Building a Nanobody Against an SH3 Domain-Containing Protein, One Substitution at a Time

The target is an SH3 domain-containing protein from Sphingomonadales, and the stretch used here may be only one domain of it. The binder is a nanobody, a single antibody domain that reaches its target mainly through three loops, CDR1, CDR2 and CDR3. Every verdict on binding below comes from computed interface scores rather than experiment, and the structures are models too.

Target sequence: MDKPDPRSVPLRGDLAHIALAGKYFVPHYAVPQPRTVMPGGAPLLAADEDGGEELCSLMEGDSFEVLDIAGAWAWGCLSVDGPVGYVQLDRLEPLS

Starting nanobody: EVQLVESGGGLVQAGGSLRLSCVASGIIDPNAGMAWYRQPPGNERDWVATIFRGITVYADSVKGRFTVSRDNAKNTLYLQMNSLEPEDTATYYCWDKRNRIWGQGTLVTVSS

Residues are numbered sequentially along each chain, so the nanobody positions do not follow a standard antibody scheme.

In the starting model, the nanobody sits against several of the target's loops and a short strand. One patch is the target's flexible-looking start, including Met1, Asp5, Arg7 and Ser8. A second is the loop from Leu78 to Pro83, which carries the acidic Asp81. A third is the strand pair Leu55 and Cys56, with Glu53 nearby. On the binder's side, Phe52 in CDR2 lies across the Leu78 to Pro83 loop, Ile55 and Val57 cover the strand, and Lys97 and Arg98 in CDR3 reach Ser8 and Asp81. Each round below made one substitution in the best design so far, which we'll call the template.

The first round tried G33K in CDR1. If we introduce G33K, what we should see is much looser predicted binding, so the template stayed as it was. Gly33 has no side chain, and its backbone hydrogen-bonds to the target's Asp81. With lysine there, the modelling could not settle on a trustworthy placement for the residue. Lysine's charge might have seemed a good match for Asp81, but its bulk probably does not fit.

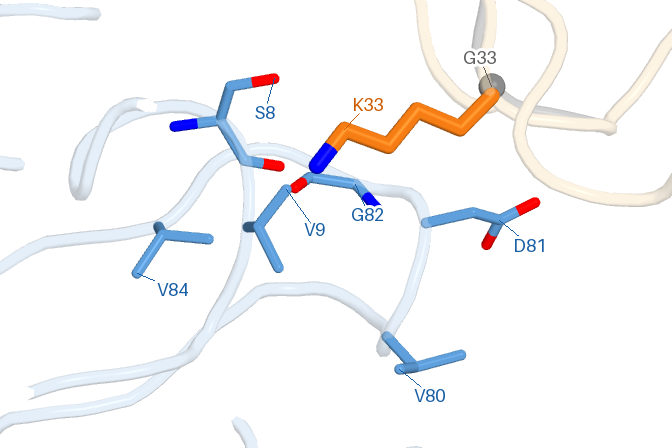
Close-up of G33K, the variant laid onto the earlier design's pose, with the old side chain in gray, the new one in orange and target residues including Ser8, Asp81 and Gly82 in blue. Only one of the repeated predictions is pictured each time, with dashes for its possible hydrogen bonds; the text counts only contacts that most of the models share.

Next came W95E in CDR3. Applied to this binder, W95E is predicted to be beneficial for binding, and it was carried into the template. Neither the old tryptophan nor the new glutamate makes a steady contact with the target, so the gain has no direct explanation at this position. Elsewhere in the model, the binder's Arg45 gained a salt bridge with the target's Asp2 and Thr50 gained a hydrogen bond to Ser8, while Asp60 lost its packing against Glu53.

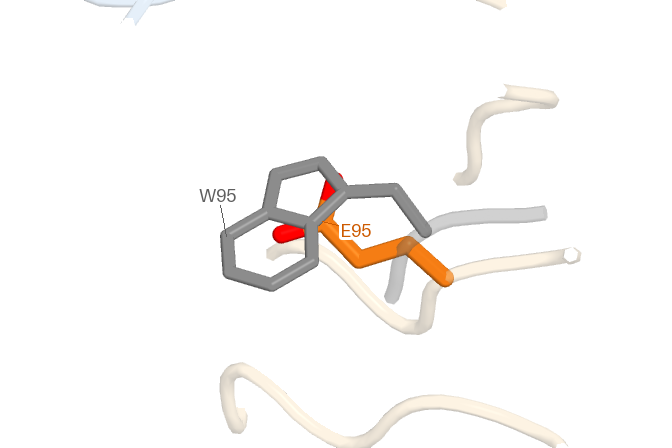
Close-up of W95E, with no target residue close enough to be drawn.

The third round returned to CDR1 with G33F. The binder with G33F is a much weaker predicted hit than the template, and it was dropped. The glycine's backbone hydrogen bond to Asp81 was again replaced by a residue with no reliable modelled position. Phenylalanine is uncharged, so charge alone cannot account for the trouble here; size is the likelier cause.

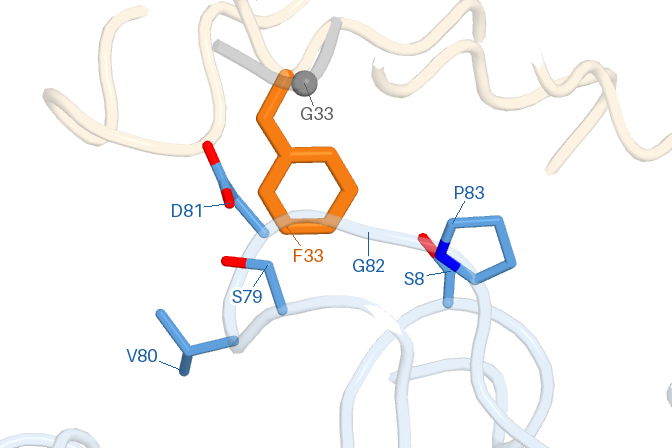
Close-up of G33F, the variant laid onto the earlier design's pose, with target residues including Ser79, Asp81 and Pro83.

Round four tried G33R. The predicted effect of G33R is strongly unfavorable for binding, and the template was kept. Arginine, like lysine, could in principle pair with the acidic Asp81, yet no dependable pose emerged and the backbone contact of Gly33 was not recovered. A long side chain probably asks for room that this spot lacks.

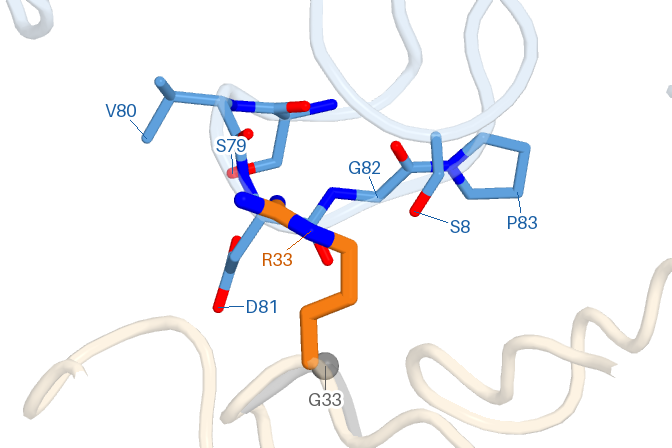
Close-up of G33R, the variant laid onto the earlier design's pose, with target residues including Ser8, Asp81 and Gly82.

In round five, the substitution was T50A, at the start of CDR2. If we introduce T50A, what we should see is much looser predicted binding, so threonine stayed. Thr50 hydrogen-bonds to the target's Ser8; alanine, with no hydroxyl group, only grazes it. Arg45 also lost its salt bridge with Asp2, and Val57 its packing on Cys56. New packing of Tyr37 and Trp102 on Met1 did not make up the difference. The lost polar contact is a plausible part of the reason.

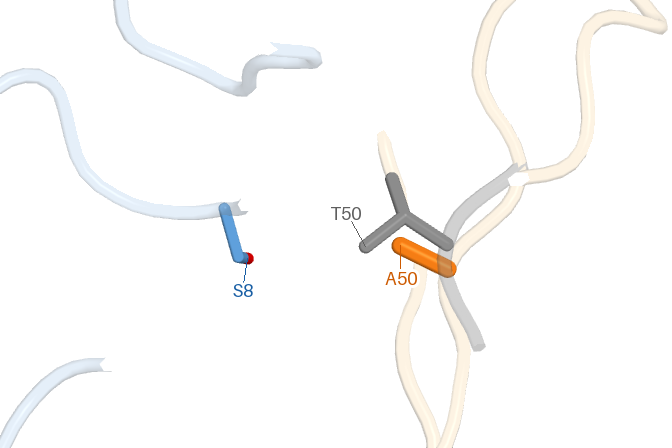
Close-up of T50A, with the target's Ser8.

Round six put F52S into CDR2. Applied to this binder, F52S is predicted to be severely detrimental to binding, and it was not kept. Phe52 spreads over Leu78, Ser79, Asp81, Gly82 and Pro83 of the target. Serine kept some packing on Asp81 and added hydrogen bonds to Ser79 and to the backbone of Gly82, but its contacts with Leu78 and Pro83 were gone. Those polar contacts probably could not replace the broad surface of an aromatic ring.

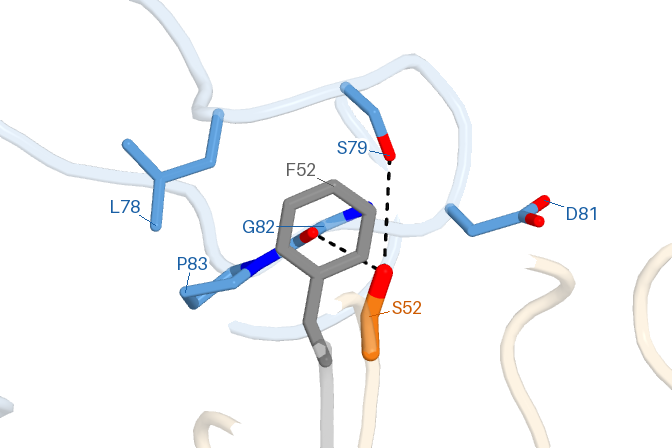
Close-up of F52S, with the target's Leu78, Ser79, Asp81, Gly82 and Pro83.

Round seven tested I55G, also in CDR2. The binder with I55G is a far weaker predicted hit than the template, which went forward unchanged. Ile55 packs on Cys56 in the target's strand. Glycine brings no side chain to do that job, and the model could not place it with confidence. Losing a greasy side chain at this surface is the simplest likely explanation.

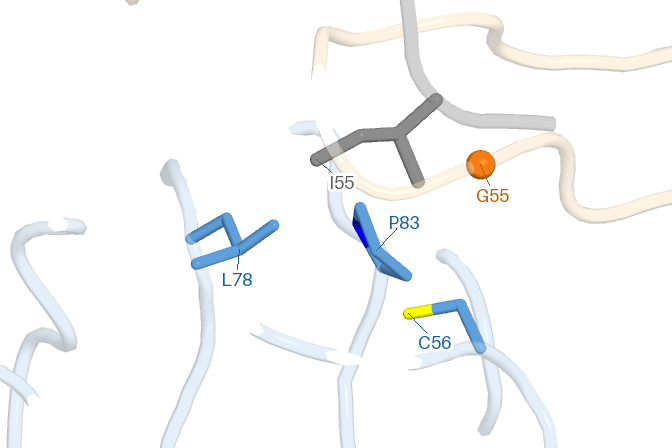
Close-up of I55G, with the target's Cys56, Leu78 and Pro83.

Round eight moved to CDR1 again, with A32P. The predicted effect of A32P is neutral for binding, so the template was retained. Alanine only brushes the target's Asp81, and proline does the same. Asp60 regained packing on Glu53 and Lys97 picked up packing on Gly82, but neither shift came with a clear change in the prediction. A residue at the edge of the contact probably has little leverage.

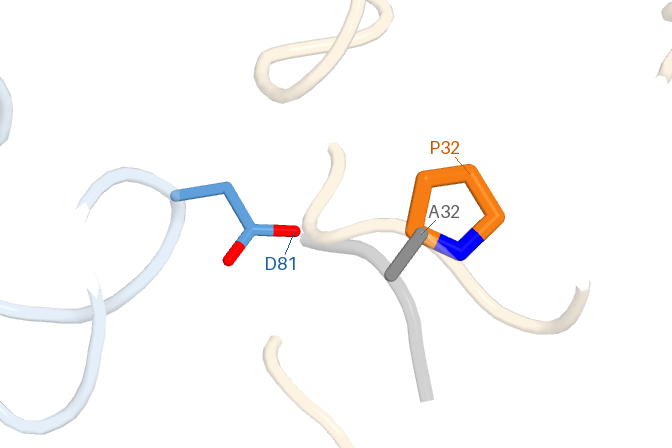
Close-up of A32P, with the target's Asp81.

Round nine went back to position 52 with F52A. If we introduce F52A, what we should see is much looser predicted binding, and phenylalanine stayed. Of the five target residues Phe52 packs on, alanine holds only Asp81. Asp60 regained its packing on Glu53, without rescuing the prediction. As with serine, the likely problem is a side chain too small to cover the loop.

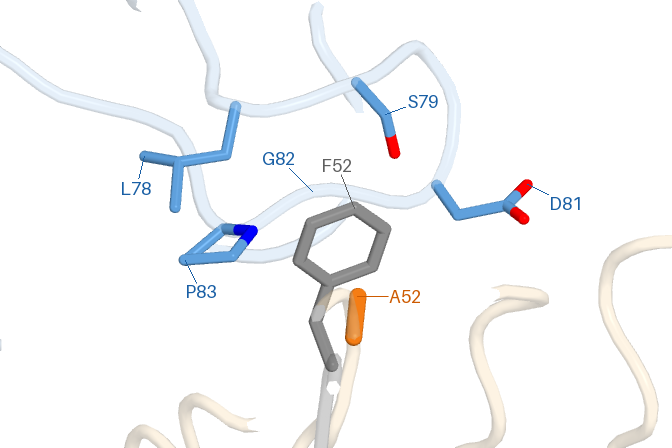
Close-up of F52A, with the target's Leu78, Ser79, Asp81, Gly82 and Pro83.

Round ten changed CDR3 with R100F. Applied to this binder, R100F is predicted to be beneficial for binding, and it joined W95E in the template. Arg100 had been packing on the target's Lys23, another positively charged residue. Phenylalanine still packs on Lys23 and also reaches Leu20. An uncharged aromatic ring probably suits that pairing of a greasy residue and a lysine better than a second positive charge. Asp60 also packed on Glu53 again, and Arg98 on Asp81.

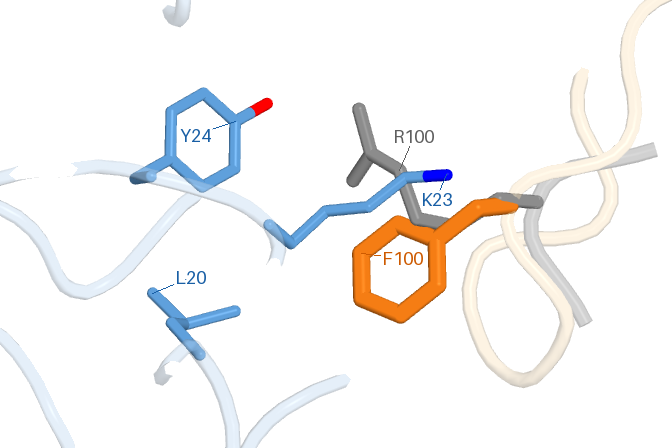
Close-up of R100F, with the target's Leu20, Lys23 and Tyr24.

Round eleven tried K97R in CDR3. The binder with K97R is a weaker predicted hit than the template, so lysine was kept. Lys97 hydrogen-bonds to Ser8, including its backbone, and packs on Asp81. Arginine kept all of that and added hydrogen bonds to the backbones of Val80 and Asp81. Asp60 lost its packing on Glu53, and Arg98 its packing on Asp81. The contacts do not clearly explain the result: a longer list at one position did not bring a better prediction.

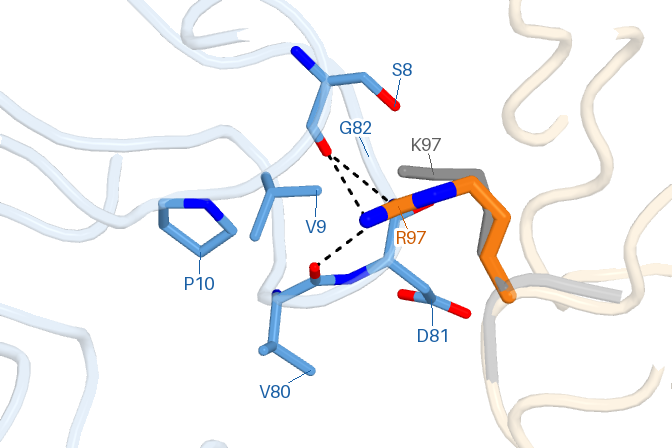
Close-up of K97R, with target residues including Ser8, Val80 and Asp81.

Round twelve brought G33Y to CDR1. The predicted effect of G33Y is strongly unfavorable for binding, and glycine remained. Tyrosine offers both a ring and a hydroxyl group, yet it too lacked a trustworthy pose, and the backbone hydrogen bond to Asp81 was not recovered. Lysine, phenylalanine, arginine and tyrosine differ in charge and polarity but are all large, which again points to size.

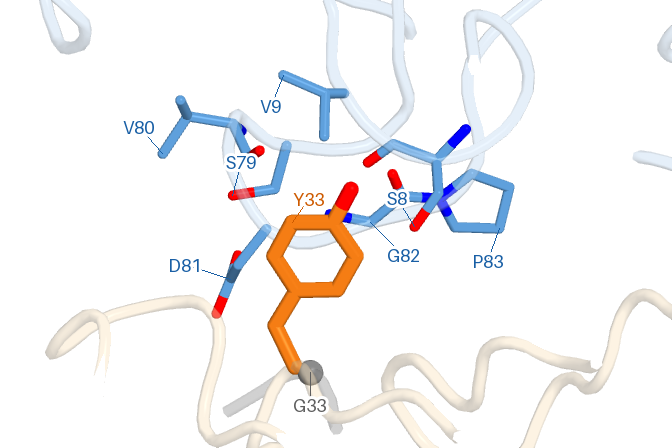
Close-up of G33Y, the variant laid onto the earlier design's pose, with target residues including Ser8, Asp81 and Pro83.

Round thirteen was T56V in CDR2. If we introduce T56V, what we should see is steady predicted binding, and the template did not change. Both threonine and valine make only slight contact with the target's Leu55. The two side chains are similar in size, and with so little contact the loss of a hydroxyl group probably matters little. Arg98 lost its packing on Asp81 in this model, with no clear cost.

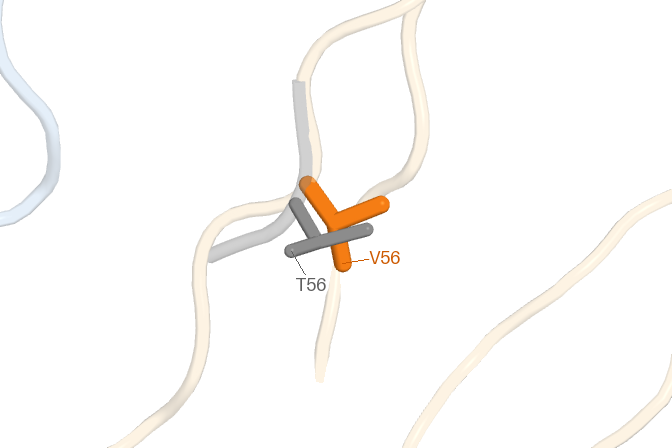
Close-up of T56V, with no target residue close enough to be drawn.

Round fourteen put V57D into CDR2. Applied to this binder, V57D is predicted to be detrimental to binding, so valine stayed for the moment. Val57 packs on Leu55, Cys56 and Pro83. Aspartate gave up that packing for a salt bridge with the target's Arg7, while sitting close to the like-charged Asp5. Glu44, Arg45 and Asp46 gained contacts with Lys3, but Trp47 lost packing on Arg7 and Ser8, and Thr50 lost its hydrogen bond to Ser8. A charged group is probably a poor replacement for a greasy one here.

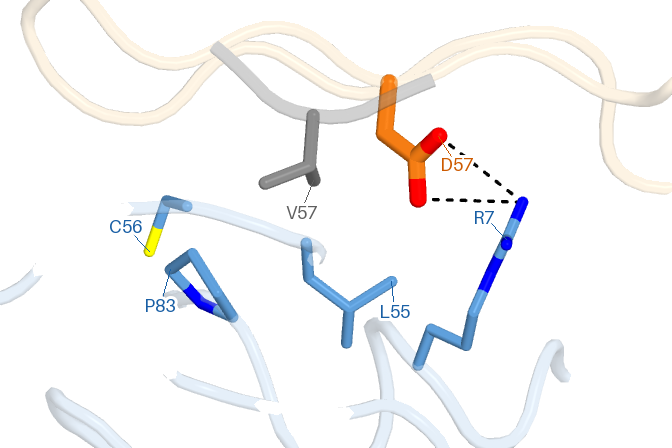
Close-up of V57D, with the target's Arg7, Leu55, Cys56 and Pro83.

Round fifteen tried V57L at the same position. The binder with V57L is a stronger predicted hit than the template, and became the new one. Leucine packs on Arg7, Leu55 and Pro83, giving up valine's contact with Cys56. Around it, Ile55 added packing on Pro83, Asp60 formed a salt bridge with Arg7, and Arg45 paired with Lys3 through their backbones. Asp60 lost its packing on Glu53, and Lys63 its hydrogen bond to the backbone of Glu54. The larger greasy side chain probably helps by filling more of this surface.

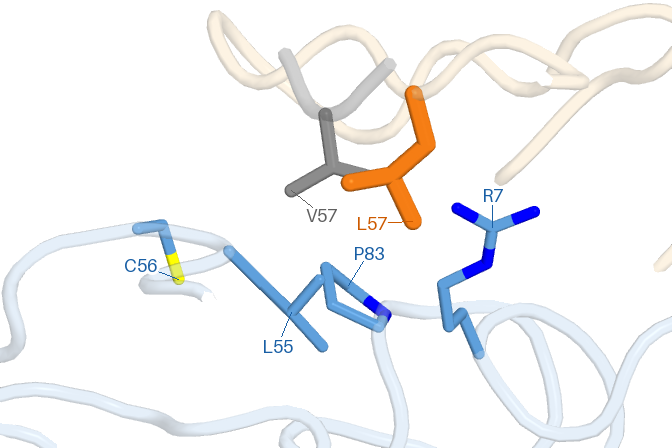
Close-up of V57L, with the target's Arg7, Leu55, Cys56 and Pro83.

Round sixteen revisited CDR2 with F52Y. The predicted effect of F52Y is neutral for binding, so phenylalanine was kept. Tyrosine packs on the same five residues, Leu78, Ser79, Asp81, Gly82 and Pro83. The shared aromatic ring probably does most of the work, with the added hydroxyl group making no clear difference.

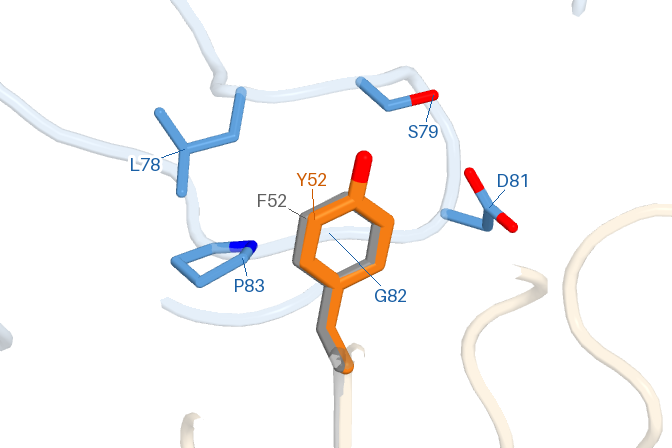
Close-up of F52Y, with the target's Leu78, Ser79, Asp81, Gly82 and Pro83.

That leaves the round-fifteen design as the overall best, carrying W95E, R100F and V57L. It is predicted to bind far better than the starting nanobody, though whether it binds at all remains untested.

Final nanobody: EVQLVESGGGLVQAGGSLRLSCVASGIIDPNAGMAWYRQPPGNERDWVATIFRGITLYADSVKGRFTVSRDNAKNTLYLQMNSLEPEDTATYYCEDKRNFIWGQGTLVTVSS

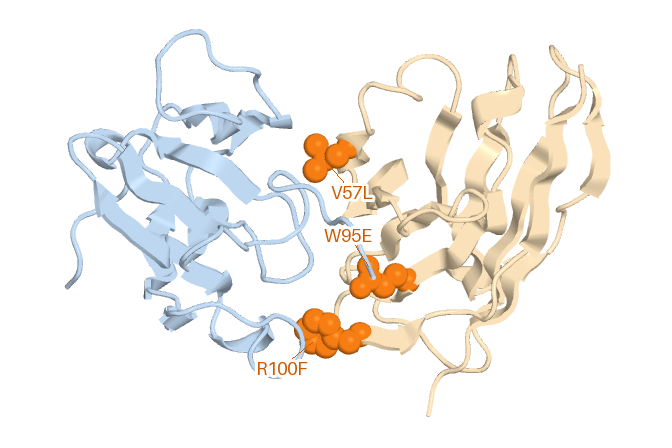
The whole final complex, with the target in pale blue, the binder in pale orange and the side chains that differ from the start, Leu57, Glu95 and Phe100, as orange spheres.

What does this target want from a binder? The predictions favor a broad aromatic side chain at position 52, lying over the loop from Leu78 to Pro83: phenylalanine and tyrosine fared alike, while serine and alanine fared far worse. Beside it, they favor greasy side chains facing Leu55, Cys56 and Pro83. Isoleucine at 55 far outdid glycine, the only alternative tried, and at 57 leucine was preferred to valine, and valine to aspartate. At position 100, phenylalanine was preferred to arginine next to Leu20 and Lys23.

Polar contacts matter in chosen places. The predictions favor threonine at 50, bonded to Ser8, and lysine at 97, which reaches Ser8 and Asp81; arginine there was worse for reasons the contacts leave open. Arg98 forms a salt bridge with Asp81 in the final model, but no substitution tested its worth. Position 33 should stay glycine, since all four large replacements were predicted to be much worse. Positions 32 and 56 look tolerant of the single changes tried. Glutamate at 95 is favored over tryptophan, but without a direct contact to explain it, that is a result to reuse cautiously rather than a rule. Above all, the predictions advise against crowding position 33, shrinking the side chain at 52 or 55, and placing a negative charge at 57.